The target was ribosome-binding factor A from a Chloroflexota bacterium.

Target sequence: MTRRTKQVGALIQKVIAEIVQKKIKNPFLSDYLISITDVDISKDFSSAKIYISYVPHDDEEEKIIDTLQKSEGFFRKELSNEIRLKKIPKLNFILDKTNFNVAKIEKLIKELPNNSESL

Starting minibinder sequence: NNLKKKLIEHFKIYLRLKKAVKKYPKKASKELKRIYKIAKIIYEDMIKRFPDDPDFIEALKKLAQ

Here is the predicted structure of the unmutated complex.
Amino acid sequence: MTRRTKQVGALIQKVIAEIVQKKIKNPFLSDYLISITDVDISKDFSSAKIYISYVPHDDEEEKIIDTLQKSEGFFRKELSNEIRLKKIPKLNFILDKTNFNVAKIEKLIKELPNNSESL
Amino acid sequence: NNLKKKLIEHFKIYLRLKKAVKKYPKKASKELKRIYKIAKIIYEDMIKRFPDDPDFIEALKKLAQ
Repeated sequence: MTRRTKQVGALIQKVIAEIVQKKIKNPFLSDYLISITDVDISKDFSSAKIYISYVPHDDEEEKIIDTLQKSEGFFRKELSNEIRLKKIPKLNFILDKTNFNVAKIEKLIKELPNNSESL
Repeated sequence: NNLKKKLIEHFKIYLRLKKAVKKYPKKASKELKRIYKIAKIIYEDMIKRFPDDPDFIEALKKLAQ
């Protein structure tokens, strides 16, 4: 990934996050907090992978992704208004697989030296 | 309603992650650091989602003390 693709990716991440928080009016999505955790843009800027996480976690991940993906045109239009790019990439929304399972997190914390305990 | 309650629980997880990673930055695994990074993004988005809800913001502040 080049220096320019990283810069453009970070800018896209910021703008997409703002669109999700402030401009999308879909009632189904209002039950969730959706966060953009990473953007991976292709070298020719033709496509971008948009990684998302959502809270609360439930079995609706496919519907959340599908809803965001159906809104691609809206996201691309808003990107064109906010960022001066010669080419607005196609967007592919992908679930970030990072999991907030409490038991797993506690195990990782316990592996640290002087693990904080057991209260 | 239910969303804010779930977000408060997630914020508690973020605080535990922050304490652990900051106390042991060299020993924290890549996986733990990744979870912390994402939890931080989610926390920042919580604030942006409910900017004018003083009860929610106050609840977060009390938990952070």

All structures and effects on binding described here were computed rather than measured, and are at best reasonable guesses.

## Mutant 1: I38Y

Modelling I38Y suggested poorer binding than the starting design, which served as the first reference. In the binder's second helix, I38 had rested against target T37, T98 and F100. Tyrosine kept only T37, and binder L17, A39 and I42 lost hydrophobic contacts too. The larger ring probably fitted badly, and it was dropped.

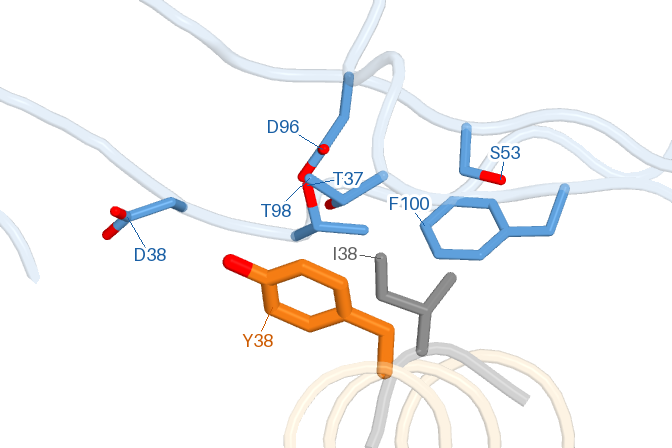
I38Y among target T37, T98 and F100, with the old side chain gray, the new one orange and target residues blue. The close-ups each come from a single predicted structure, whose polar contacts are dashed; only those that persist from model to model count as bonds in the text.

## Mutant 2: Y24R

Placed in the reference, Y24R was predicted to be highly unfavorable to binding. From the loop between the binder's helices, Y24 had lain against target L112 and P113 and hydrogen-bonded to the P113 backbone. The mutant could not be placed reliably on the target and was discarded. A flexible, charged chain was presumably a poor substitute for a ring on this nonpolar patch.

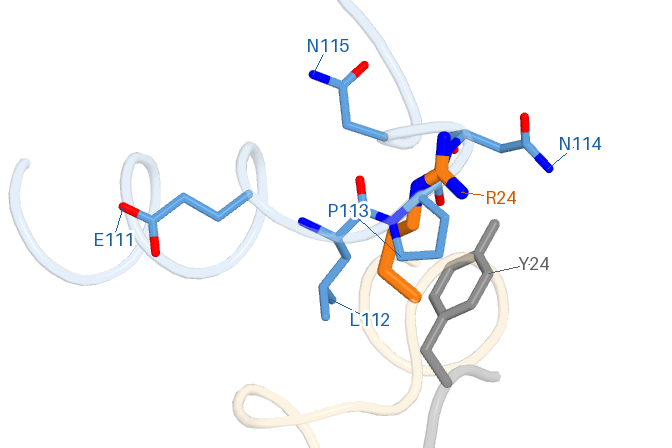
Y24R, laid onto the earlier design's pose, near target L112 and P113.

## Mutant 3: A39S

With A39S, binding was expected to increase relative to the reference. In helix 2, alanine had contacted target F100, whereas serine only grazed target N99. Binder I35 and I38 also exchanged F100 for N99, the former through a backbone hydrogen bond, and I35 left target T98. A small polar residue may have suited this target loop, though the contacts did not clearly explain the gain. This mutant became the reference.

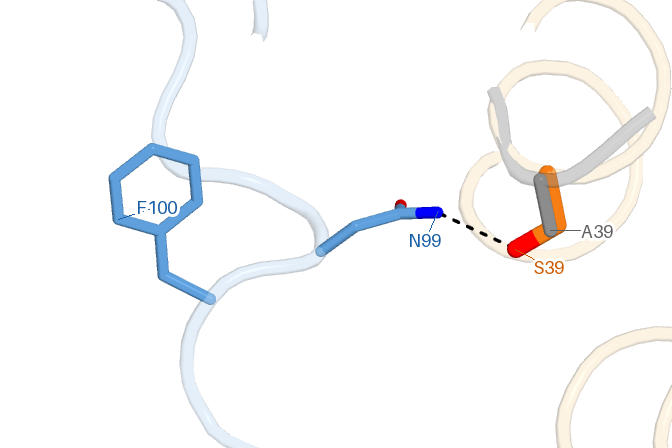
A39S beside target N99 and F100.

## Mutant 4: R16L

R16L produced essentially unaltered binding in the prediction. In helix 1, arginine had formed a salt bridge with target E106 and touched L119. Leucine met target I109 instead, while binder H10, I35 and I38 gained target F100 at the expense of V55 and N99. New nonpolar contacts may have offset the lost charge pair. The reference kept R16.

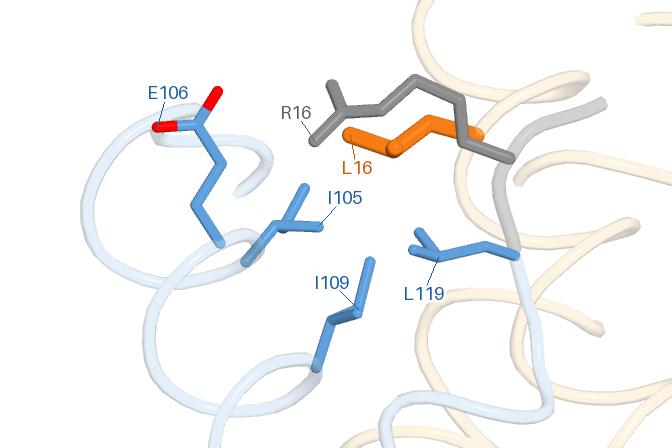
R16L with target I105, E106, I109 and L119.

## Mutant 5: I38Y with S39 present

Modelling I38Y again, now alongside S39, suggested much poorer binding. Tyrosine retained the isoleucine's contacts with target T37 and T98 but lost N99, and binder E31 gained packing against target K104. These modest changes did not explain so large a setback, but a second failure supported the idea that tyrosine fitted this site poorly. I38 stayed.

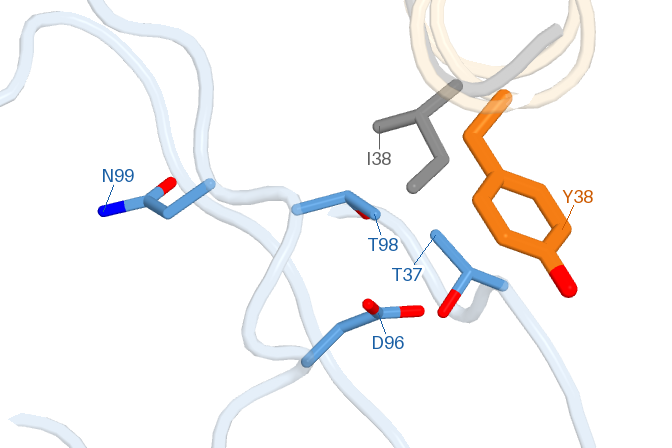
I38Y near target T37, D96, T98 and N99.

## Mutant 6: K19R+Y24W+E31M+M46Q

In the reference, K19R+Y24W+E31M+M46Q appeared strongly unfavorable to predicted binding. Binder W24 kept target P113 but lost L112, and M31 traded a salt bridge with target K104 for packing that extended from L108 to E111 and L112. Binder positions 19 and 46 had little or no contact before or after, and hydrogen bonds to target N99 and Q21 disappeared elsewhere. No single replacement could be blamed, and none was kept.

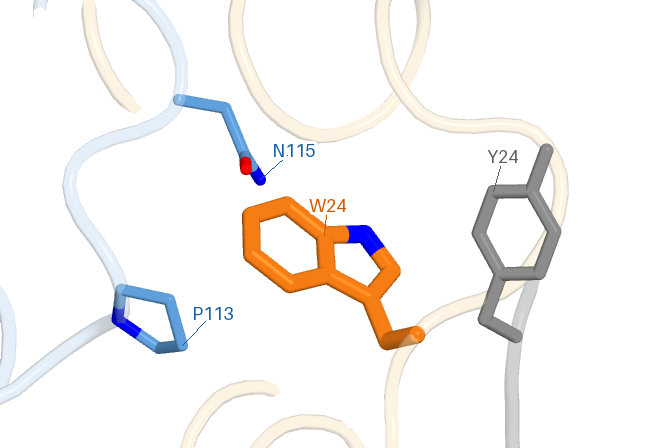
Y24W near target P113 and N115, with the old binder laid onto the new pose.

## Mutant 7: L3I+Y24I+K27W+D45Q

With L3I+Y24I+K27W+D45Q, binding was expected to fall far below the reference. Every replacement gave something up: binder position 3 lost target D31, positions 24 and 27 both lost target P113, and position 45 lost its hydrogen bonds to target Q21 and S35. Binder K48 picked up the bond to Q21. Losses at both ends of the interface probably added up, and the set was rejected.

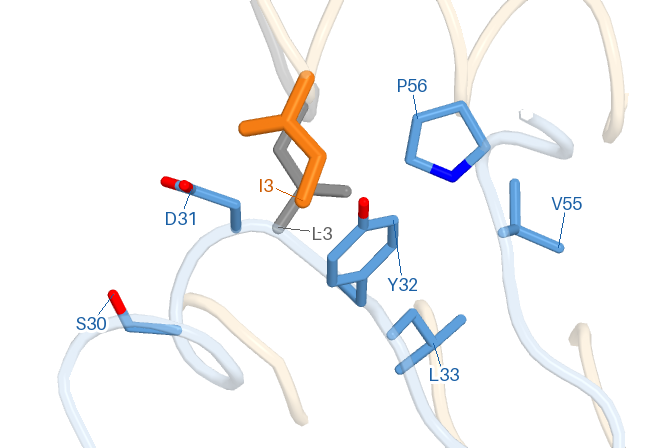
L3I near target D31, Y32 and L33.

## Mutant 8: I38Q

I38Q produced weaker predicted binding. Glutamine still lay against target T37 and T98 and added hydrogen bonds to D96, T98 and N99, while binder I35 lost its backbone bond to N99. A polar group must shed water to enter an interface, and the new bonds may not have repaid that cost. The reference kept isoleucine.

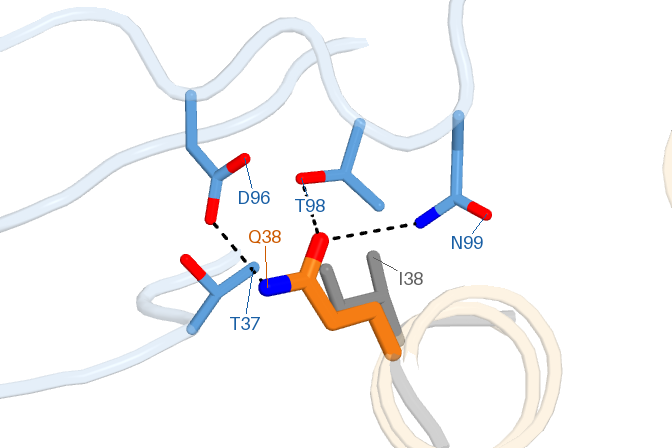
I38Q among target T37, D96, T98 and N99.

## Mutant 9: A20N+S29R+I42T+R49P

Evaluating A20N+S29R+I42T+R49P suggested much poorer modelled binding. In the reference, binder A20 and I42 had met target I109 and V55, binder S29 had skimmed target L108, and binder R49 had hydrogen-bonded to the target backbone at S30 and Y32. The mutant gave no trustworthy arrangement of the complex and was set aside. Polar groups at hydrophobic sites and a proline in helix 2 were both plausible causes, but could not be separated.

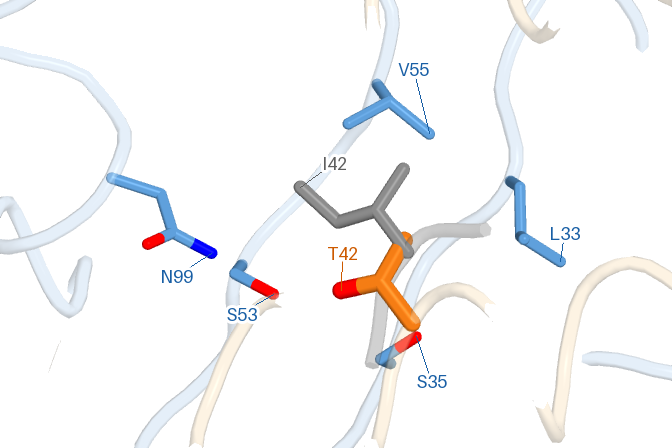
I42T near target L33, S35 and V55.

## Mutant 10: D45N

Placed in the reference, D45N seemed inconsequential for predicted binding. Like aspartate, asparagine at this helix 2 position touched target L33 and hydrogen-bonded to S35, while the backbone bond to target Q21 passed to binder K48. The site apparently accepted a short hydrogen-bonding side chain with or without a charge. D45 was retained.

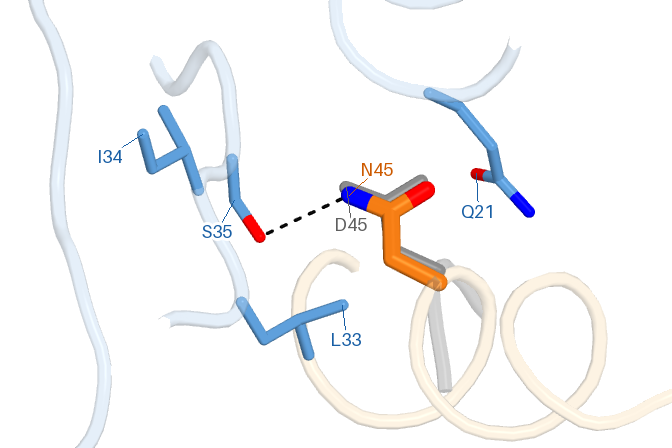
D45N with target Q21, L33 and S35.

## Mutant 11: L3N+A28L+R34Y+I38H

With L3N+A28L+R34Y+I38H, binding was expected to decrease. Binder N3 swapped packing against target D31 and Y32 for a hydrogen bond to the D31 backbone, and binder L28 made fuller contact with target L112. In helix 2, Y34 met target T98 but gave up the salt bridge to D96, while H38 bonded to D96 and left T98 and N99. Binder L7, L17 and A20 also lost hydrophobic contacts, which may have outweighed the additions. The reference stood.

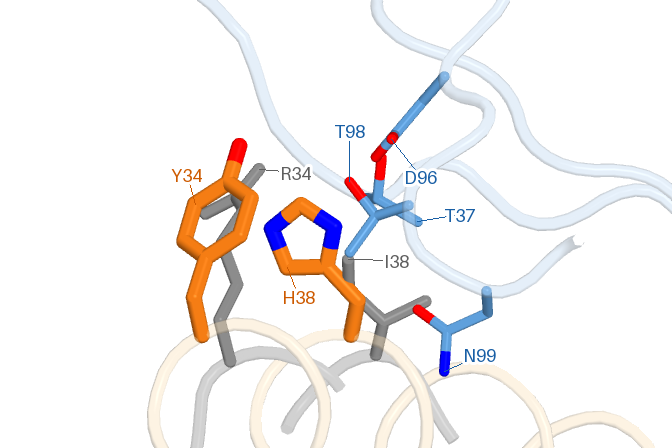
I38H and R34Y near target T37, D96, T98 and N99.

## Mutant 12: R16E

R16E left computed binding about the same. The salt bridge to target E106 vanished, and glutamate only brushed target I109. As with R16L, binder contacts shifted from target N99 toward F100. Tolerance of even a reversed charge suggested that this salt bridge contributed little overall. The replacement was not carried forward.

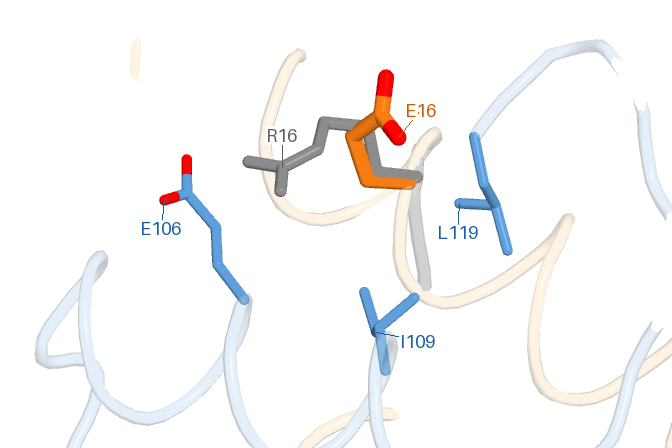
R16E beside target E106, I109 and L119.

## Mutant 13: N2R+K6H+I35M+E44N

Modelling N2R+K6H+I35M+E44N suggested better binding. Binder positions 2 and 44 had no stable target contact before or after, and H6 touched target P56 as lysine had. In helix 2, I35 had contacted target I105 and made a backbone bond to N99, whereas M35 reached F100, K104, I105 and L108. Binder H10 and I13 also gained target F100.

The long, flexible methionine plausibly filled this hydrophobic surface more completely, but it was never tested alone, so the gain belonged to the set. All four replacements entered the new reference.

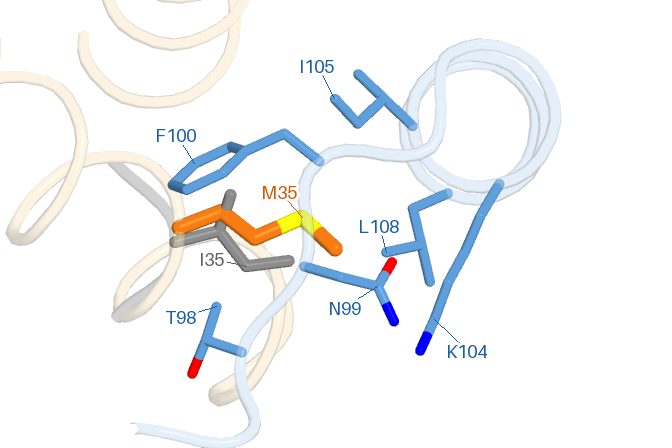
I35M among target F100, K104, I105 and L108.

## Mutant 14: K19R

In the new reference, K19R appeared to make little difference to predicted binding. Neither side chain at this helix 1 position held a lasting contact with the target, and the positive charge was conserved, so there was probably little to gain or lose. K19 remained.

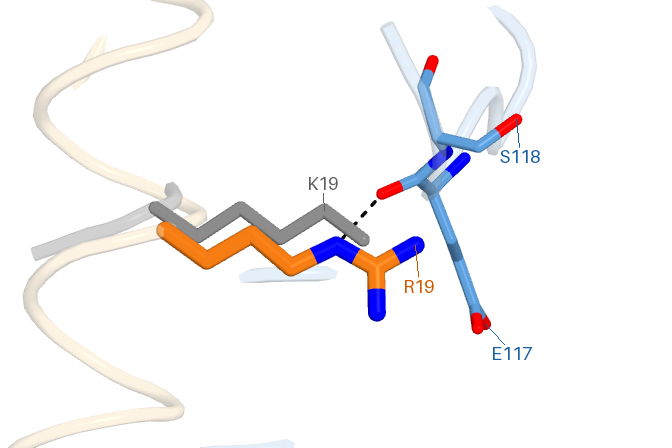
K19R with target E117 and S118.

## Mutant 15: E31D

With E31D, binding was expected to stay level with the reference. In helix 2, glutamate had formed a salt bridge with target K104 and leaned on L108, both of which the shorter aspartate scarcely reached. Binder Y24 also lost its hydrogen bond to target P113. Neither polar interaction therefore seemed essential. The reference kept E31.

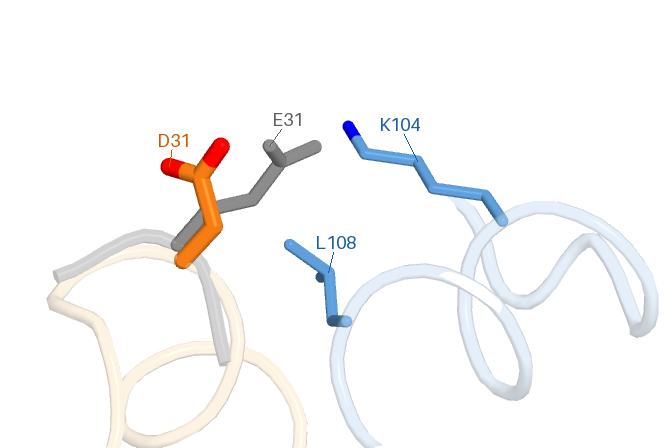
E31D beside target K104 and L108.

## Mutant 16: I13M+L17W+R34T+I42L

I13M+L17W+R34T+I42L produced much weaker predicted binding. Binder position 13 moved from target F100 to V102, and T34 lost the salt bridge to target D96. Binder W17 spread from target F100 onto I105 and I109, and L42 added target L33 and S35 to V55. Meanwhile binder R16, L32 and M35 lost contacts along the target helix. The bulky tryptophan may have displaced its neighbours, although its effect was not isolated. The set was dropped.

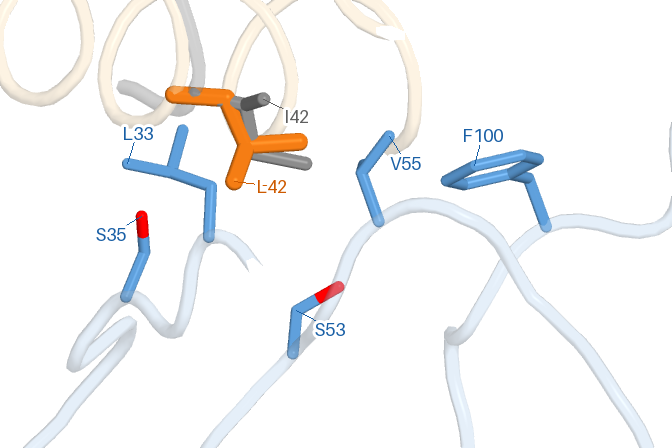
I42L among target L33, S35, V55 and F100.

## Mutant 17: Y24F

Modelling Y24F suggested essentially unchanged binding. Phenylalanine preserved the contacts with target L112 and P113 but lacked the hydroxyl that had bonded to the P113 backbone. Taken with Y24R, this implied that the ring mattered more than the hydrogen bond. The reference kept Y24.

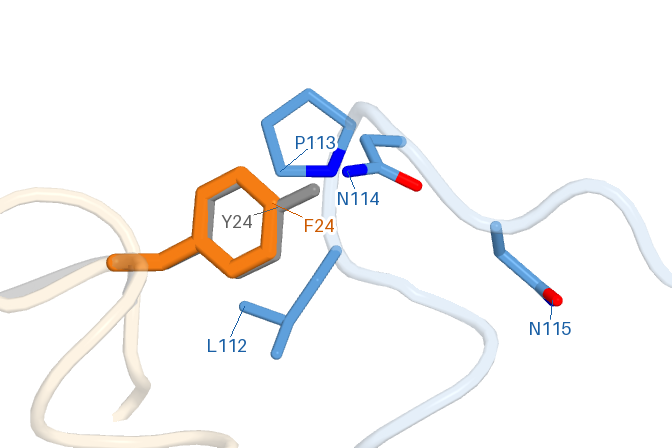
Y24F against target L112 and P113.

## What the predictions favored

The best design was mutant 13, which carried N2R+K6H+I35M+A39S+E44N relative to the start. It was predicted to bind better than the starting design, and its interface was modelled with confidence.

Final sequence: NRLKKHLIEHFKIYLRLKKAVKKYPKKASKELKRMYKISKIIYNDMIKRFPDDPDFIEALKKLAQ

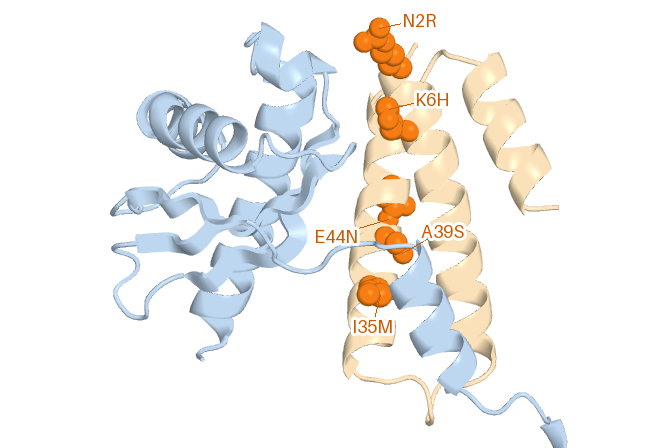
The final complex, with the target pale blue, the binder pale orange and side chains that differ from the start as orange spheres.

The predictions favored a largely hydrophobic centre around target F100, formed by binder H10, I13, L17, M35 and I38. Position 38 did best with a compact aliphatic side chain, since both tyrosine and glutamine fared worse than isoleucine. Serine was preferred to alanine at 39, and methionine at 35 was part of a favorable set.

On one side of this centre, the predictions favored tyrosine or phenylalanine at binder position 24 against target L112 and P113, with binder A20 and L32 covering target I109. On the other, binder L7 and I42 covered target V55, aspartate or asparagine at 45 bonded to target S35, and binder R49 bonded to the target backbone. Binder positions 16, 19 and 31 tolerated the single replacements tried. The salt bridge from binder R34 to target D96 was lost only in unfavorable combinations, so its own value remained uncertain.

The clearest things to avoid were arginine at 24 and bulky or polar residues at 38. Tryptophan at 17 or 24, isoleucine at 24, polar residues at 20 and 42, and proline at 49 were suspect only through combined mutants. Overall, the predictions appeared to favor well-fitted nonpolar side chains over extra bulk or extra hydrogen bonds.